# Fitting a helical minibinder to a Spo0A homolog

Aromatic rings, exposed backbone and acidic side chains each ask something different of a binding partner, and this site on the stage 0 sporulation protein A homolog from a Lachnospiraceae bacterium presented all three. A 74-residue minibinder had to cover the greasy parts without stranding the polar ones. All structures and binding effects described here were computed, not measured in a laboratory.

Target sequence: MPVRILVIDDEKPLLHMMTDTLHRVCSKQDEIVSFSSAKELRRCEDRHFDVAFIDVRLGNISGVTFAKELLKDSPKCNIIYVTADDTVQAGIFSTRPSGYILKPYTDEEIRAELDNLRYPVSK

Starting binder: MEYFKFMSLRTLRILYRLSMRRLRRLRRLERSGKSDAEDAVQLKADIRFYEEVERDLERFIRRRERRRRRRRRR

Computed backbone of the complex, before any changes:
């Protein structure tokens, strides 16, 4: 079974960087869906994702707000936050994330998070 | 927080460092006395929350660090 992975980052160069990383570390059969804004979730027909890489800052909104919306339709989604911030907001903990990554990251860091998911993914 | 047991040591250390930085900032604000009464109540609640986070993260980090030391010495 392919793993369905969401990436969201409102800064398109950083979104591209993460999708490139995922194409290098994931199976060719895995589906990578990228959003540049939170609005794209409401337009998305299939809102079930196994893993979501979410930038903590999404323009004027928090990635935590986006994660809570995503979890309504996908409660077993493995949330992995990606951030350049030097502190953590309390809301992060309420989404019970699988992982937390600081920018800049390496391919190995992304691979390690995918190998240590909180919720198992089907194959 | 039970779900910390599912996180890698690397992630636990990142969250610990960032949470401690936040907690220090909140404690500094409390000691300054610059908060009004409503803000002071919320500030104390926030401090208590991050103290709980600190204790939980330390517990899981120490557990993992002891395991890594034993493996490193083989």
């Amino acid at each position: 079974m392919p793993v369905r992975i969401l990436v969201i980052d409102d800064e398109k160069p950083l979104l591209h960087m993460m999708t490139d990383t995922l194409h290098r570390v994931c199976s060719k059969q895995d589906e990578i869906v990228s959003f540049s804004s939170a609005k794209e979730l409401r337009r998305c027909e299939d809102r079930h994702f196994d893993v979501a890489f979410i930038d903590v800052r999404l323009g004027n909104i928090s990635g935590v707000t986006f994660a809570k919306e995503l979890l309504k339709d996908s409660p077993k989604c493995n949330i992995i936050y990606v951030t350049a911030d030097d502190t953590v907001q309390a809301g992060i903990f309420s989404t019970r994330p699988s992982g937390y990554i600081l920018k800049p990251y390496t391919d190995e860091e992304i691979r390690a998070e995918l190998d240590n998911l909180r919720y198992p993914v089907s194959k | 927080m039970e779900y910390f047991k599912f996180m890698s040591l690397r992630t636990l250390r990142i969250l610990y460092r960032l949470s401690m930085r936040r907690l220090r900032r909140l404690r500094r604000l409390e000691r300054s006395g610059k908060s009004d009464a409503e803000d002071a109540v919320q500030l104390k609640a926030d401090i208590r929350f991050y103290e709980e986070v600190e204790r939980d993260l330390e517990r899981f980090i120490r557990r993992r660090e002891r395991r890594r030391r034993r493996r490193r010495r083989r």

Residues numbered in the 80s and above belong to the target, and all others to the binder. Each variant was built on the incumbent, the best design up to that point, and compared with it.

## Helix 2 and the Asp86–Val88 loop

The first substitution was L18F. Leu18, on the binder's helix 2, rested against the target's Asp86, Thr87, Val88 and Tyr100. Owing to L18F, the predicted complex weakened sharply. No reliable binding arrangement emerged, perhaps because a rigid ring could not fit the space between loop and strand.

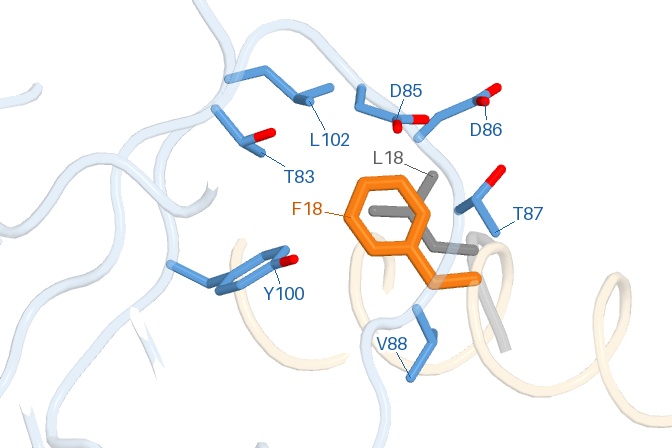
L18F near Asp86, Thr87, Val88 and Tyr100, with the old side chain gray, the new one orange and target residues blue. These views use one predicted model apiece and draw its polar contacts as dashes; a bond that most other predictions lack is treated as absent in the text.

L18I/Y50W changed the same leucine together with Tyr50 on helix 3, which touched Ala90 and hydrogen-bonded to the backbone of Val88 and Ala90. The pair was predicted to be highly unfavorable for binding, and the binder could not be placed with confidence. Isoleucine branches closer to the backbone than leucine and tryptophan is bulkier than tyrosine, so either might have spoiled the fit.

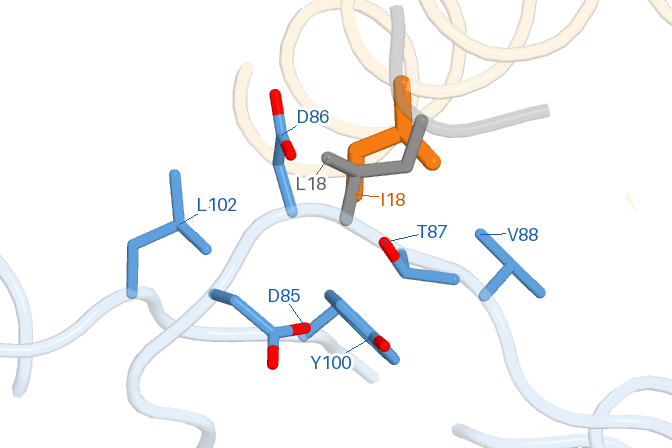
L18I beside the target's Asp86, Thr87, Val88 and Tyr100.

## Around Phe93 and Tyr100

Y3I/F4W altered helix 1. Tyr3 lay against Phe93, Arg96 and Pro97 and hydrogen-bonded to the Phe93 backbone, while Phe4 also touched Phe93. Relative to the incumbent, the pair was likely neutral for binding and was not kept. Ile3 retained Phe93 and Arg96 but lost Pro97 and the hydrogen bond. Trp4 still met Phe93, although the binder's Met1 no longer did. This end of the binder seemed able to accept other hydrophobic shapes.

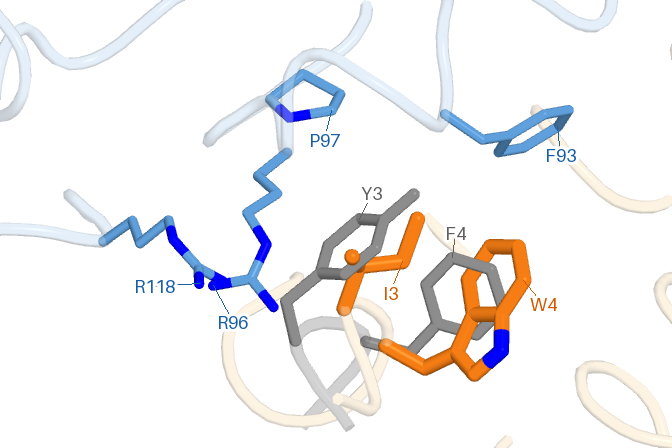
Y3I/F4W with the target's Phe93, Arg96 and Pro97.

L15A shortened a helix 2 leucine that leaned on Tyr100. Per the model, it probably impaired recognition of the target severely. No dependable complex was found, suggesting that a methyl group left too much of the hydrophobic interface unfilled.

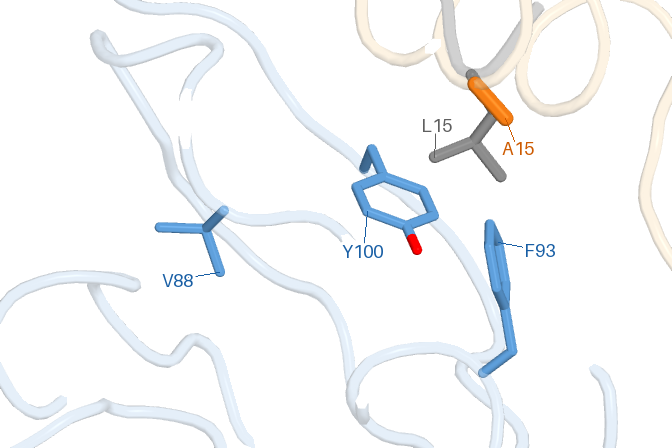
L15A near the target's Val88, Phe93 and Tyr100.

F49Y/Y50R changed neighbors on helix 3: Phe49, which covered Ala90 and Phe93, and Tyr50, beside Val88 and Ala90. The computed effect on binding was strongly detrimental, leaving the binder's position uncertain. A hydroxyl and a positive charge are both costly to bury against nonpolar groups, though their separate effects were unknown.

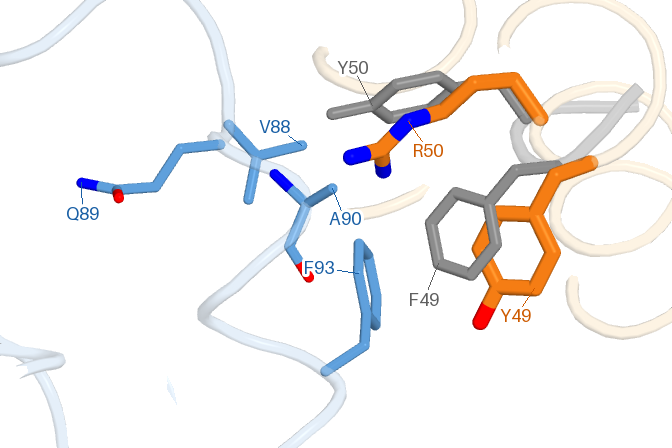
F49Y/Y50R laid onto the earlier design's pose, near Val88, Ala90 and Phe93.

## The acidic edge at Glu109 and Glu113

S8T added a methyl group in the loop before helix 2, where Ser8 only grazed Glu113 and Asn116. Compared with the incumbent, this binder showed a gain in predicted affinity and took its place. Thr8 hydrogen-bonded to Glu113 and nestled against Asn116. Elsewhere, the binder's Arg21 gained a salt bridge to Asp86, while Tyr3 lost its packing against Phe93. Threonine's branching may have steadied the hydroxyl while supplying extra contact surface.

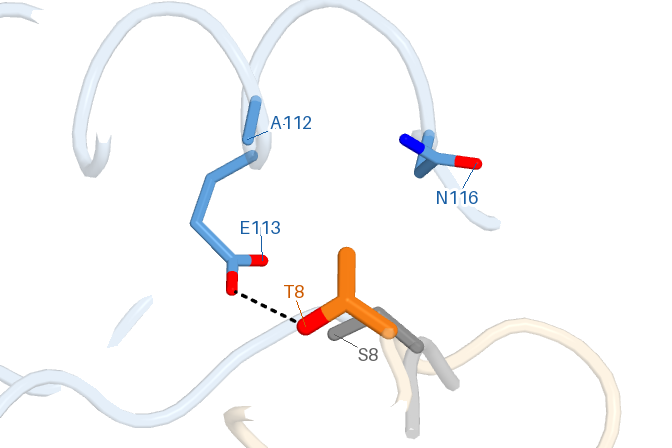
S8T beside the target's Glu113 and Asn116.

F4H/R10M replaced Phe4, which touched Phe93, and Arg10, which lay along Glu109 and formed a salt bridge with it. With these substitutions, the modelled complex became far weaker and had no well-defined geometry. Methionine cannot pair with a carboxylate, and histidine is a more polar partner for Phe93, so both were plausible causes.

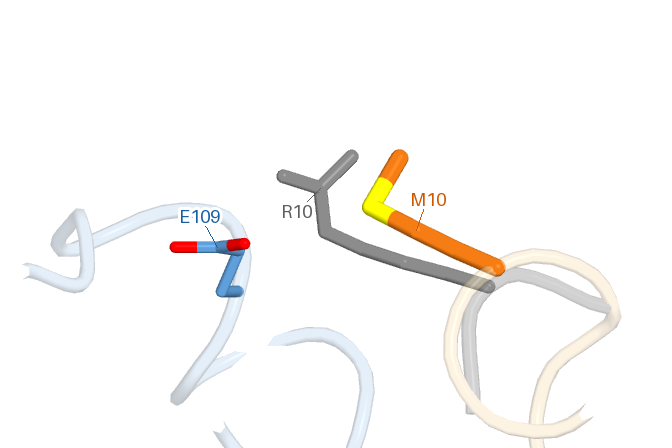
R10M laid onto the earlier design's pose, opposite Glu109.

## The rim from Asp86 to Pro97

F4S/R22F changed Phe4 again, along with Arg22, a helix 2 residue in contact with Thr87. The combination was computed to be very unfavorable for binding, and no convincing complex resulted. Serine would uncover part of Phe93, while phenylalanine would bring a stiff ring to a polar loop. Both variants with a polar residue at position 4 had now fared badly, but each carried a second substitution.

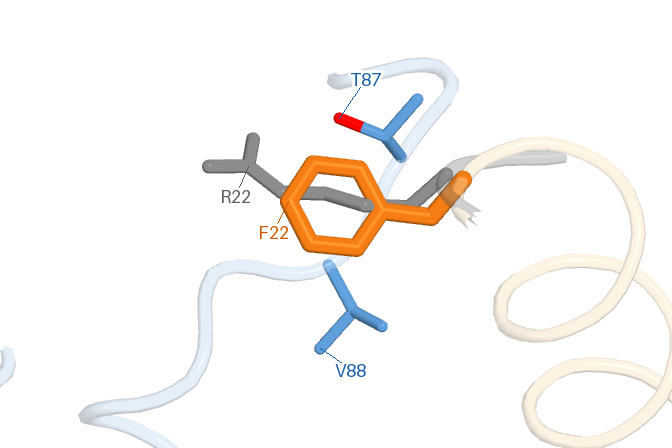
R22F laid onto the earlier design's pose, near Thr87 and Val88.

S19V enlarged a helix 2 serine that just brushed Val88 and Phe93. It was likely, by the prediction, to be much worse for binding than the incumbent. The model could not settle on a placement. Despite the hydrophobic neighbors, there may have been no room for valine, whose branching also suits helices poorly.

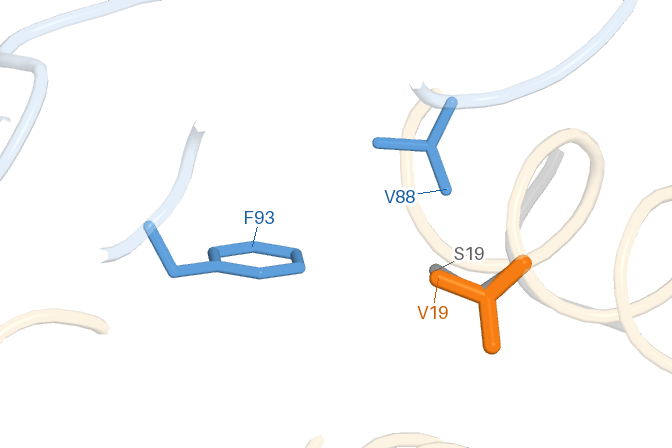
S19V near the target's Val88 and Phe93.

Y3Q/R25H replaced Tyr3, still bonded to the Phe93 backbone and touching Arg96 and Pro97, and Arg25 on helix 2, now salt-bridged to Asp86. According to the model, the pair probably did serious harm to recognition, and no trustworthy arrangement remained. Glutamine offers less nonpolar surface than tyrosine, and histidine is shorter than arginine and mostly uncharged. Either loss could have mattered.

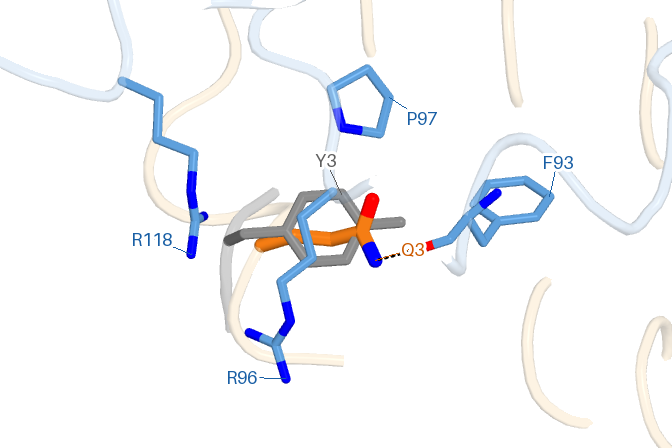
Y3Q with the target's Phe93, Arg96 and Pro97.

Y3L/F49D changed the same tyrosine and Phe49, the ring over Ala90 and Phe93. The predicted effect on binding was heavily detrimental. Leu3 touched Phe93, Arg96 and Pro97 without the hydrogen bond, Asp49 made no lasting target contact, and Thr8 lost its bond to Glu113. Since an aliphatic residue at position 3 had been tolerated in Y3I/F4W, the charge at 49 was the likelier cause, though it was not tested alone.

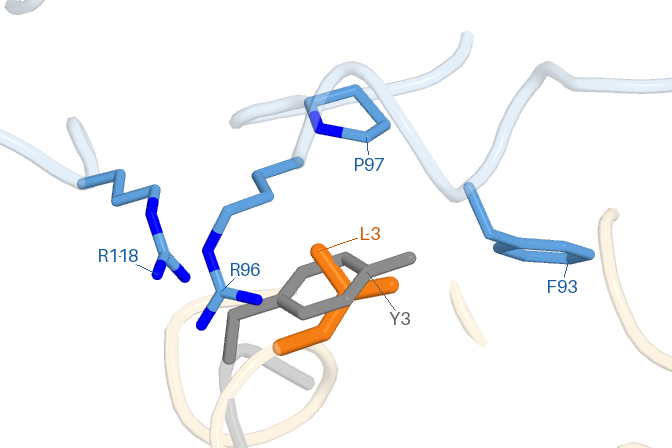
Y3L with the target's Phe93, Arg96 and Pro97.

## Helices 2 and 3 and the central strand

R13Q removed a charge from helix 2, where Arg13 had no persistent contact with the target. Against the incumbent, the variant showed higher predicted affinity and was carried forward. Gln13 did not engage the target either, so contacts did not explain the result. Reduced repulsion within this arginine-rich binder was one possibility.

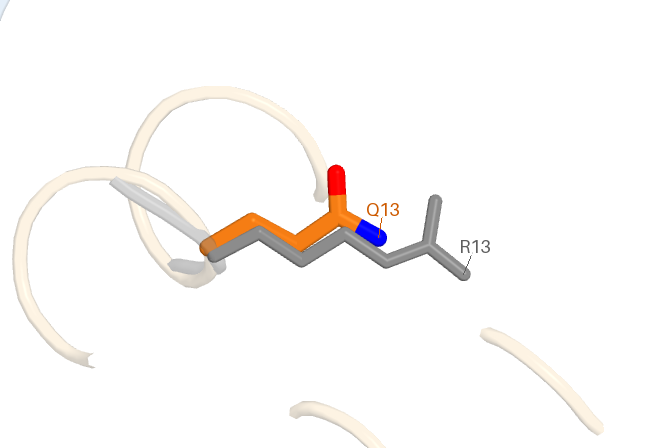
R13Q, with no target residue close enough to be drawn.

V53L lengthened a helix 3 valine that sat against Phe93. As a result, the predicted complex weakened greatly, and the binder had no clear resting place. Even one additional carbon may have crowded a target ring already flanked by the binder's Phe4 and Phe49.

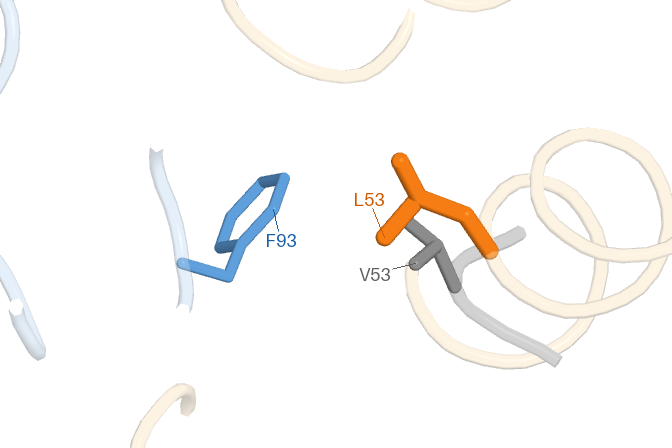
V53L beside the target's Phe93.

Y50F/R73G removed the hydroxyl from Tyr50, which touched Val88 and Ala90 and bonded to the Ala90 backbone, and replaced Arg73, near the end of helix 3 and without a stable target contact. The pair was predicted to be favorable for binding and entered the incumbent. Phe50 kept both nonpolar contacts without the hydrogen bond, and Gly73 made none. A plain ring may have suited this patch, or shedding another positive charge may have helped; the two could not be separated.

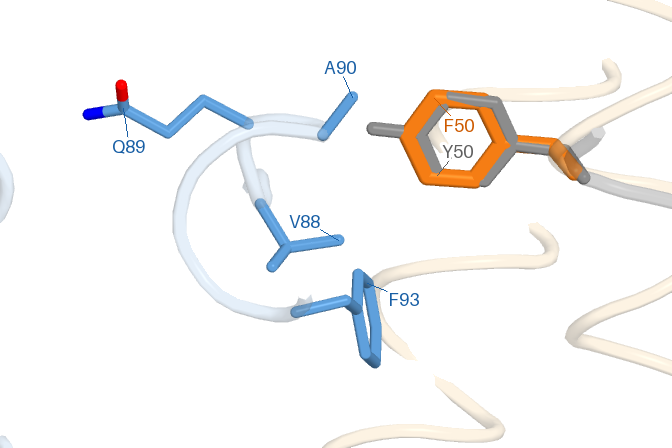
Y50F near the target's Val88 and Ala90.

T11S trimmed a helix 2 threonine that lay over Gly99 and Tyr100 and hydrogen-bonded to both the Tyr100 backbone and Glu113. It was expected to be neutral for binding relative to the incumbent, which stayed in place. Ser11 preserved all these interactions, suggesting that the hydroxyl mattered more than the methyl. Nearby, the binder's Met7 shifted from Pro97 to Ser98 and Gly99, and Met1 reached Phe93.

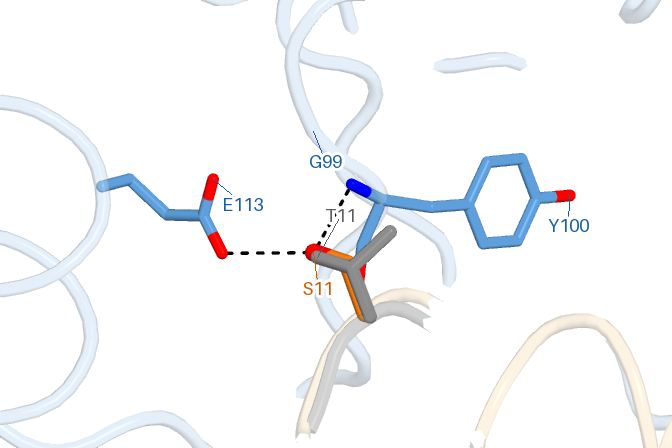
T11S with the target's Gly99, Tyr100 and Glu113.

L15A/F50Y shortened Leu15, now touching both Phe93 and Tyr100, and restored the hydroxyl to the ring beside Val88 and Ala90. In the model, the pair probably impaired recognition drastically, yielding no credible complex. L15A had done the same alone, whereas earlier incumbents had accommodated Tyr50, so the missing leucine was the likelier explanation.

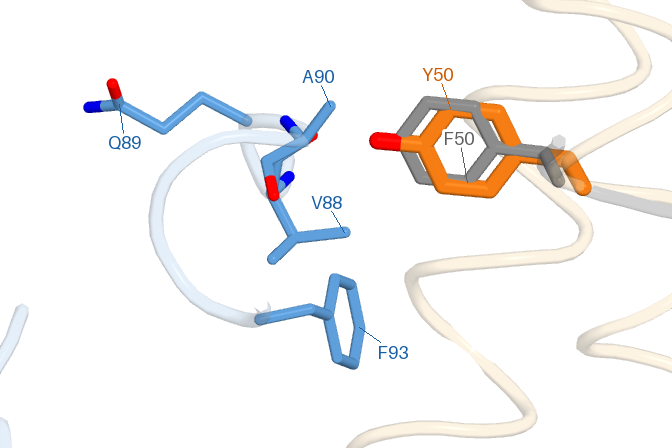
F50Y laid onto the earlier design's pose, near Val88 and Ala90.

## The whole interface

The best design carried S8T, R13Q, Y50F and R73G. It was predicted to bind far better than the starting design, with a confidently modelled interface.

Final binder: MEYFKFMTLRTLQILYRLSMRRLRRLRRLERSGKSDAEDAVQLKADIRFFEEVERDLERFIRRRERRRRRRRGR

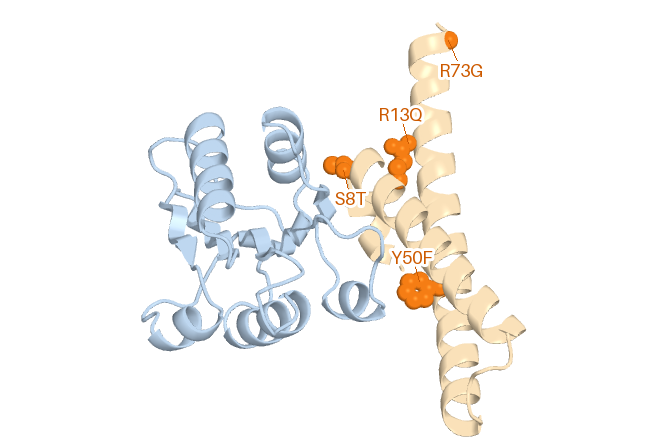
The final complex, with the target pale blue, the binder pale orange and side chains that differ from the start as orange spheres.

The predictions favored a closely fitted hydrophobic center: binder Ile14, Leu15 and Leu18 over the target's Tyr100, and Phe49, Phe50 and Val53 across Val88, Ala90 and Phe93. Shape appeared to matter as much as greasiness, since shrinking position 15 or enlarging 18, 19 or 53 was each strongly disfavored. Positions 3 and 4 accepted another hydrophobic pairing, while variants with polar or charged replacements at 3, 4, 49 or the charged arginine at 50 fared badly, always alongside a second substitution.

At the edge, the predictions favored threonine at 8 and a small hydroxyl side chain at 11 to meet Glu113, with Arg10 retained opposite Glu109 and Arg21 beside Asp86. Variants that removed target-facing arginines did poorly, whereas two that removed arginines with no target contact improved, though only R13Q was tested alone. The modelled preference was for positive charge where the target offered a partner, and against added bulk or buried charge in the hydrophobic center.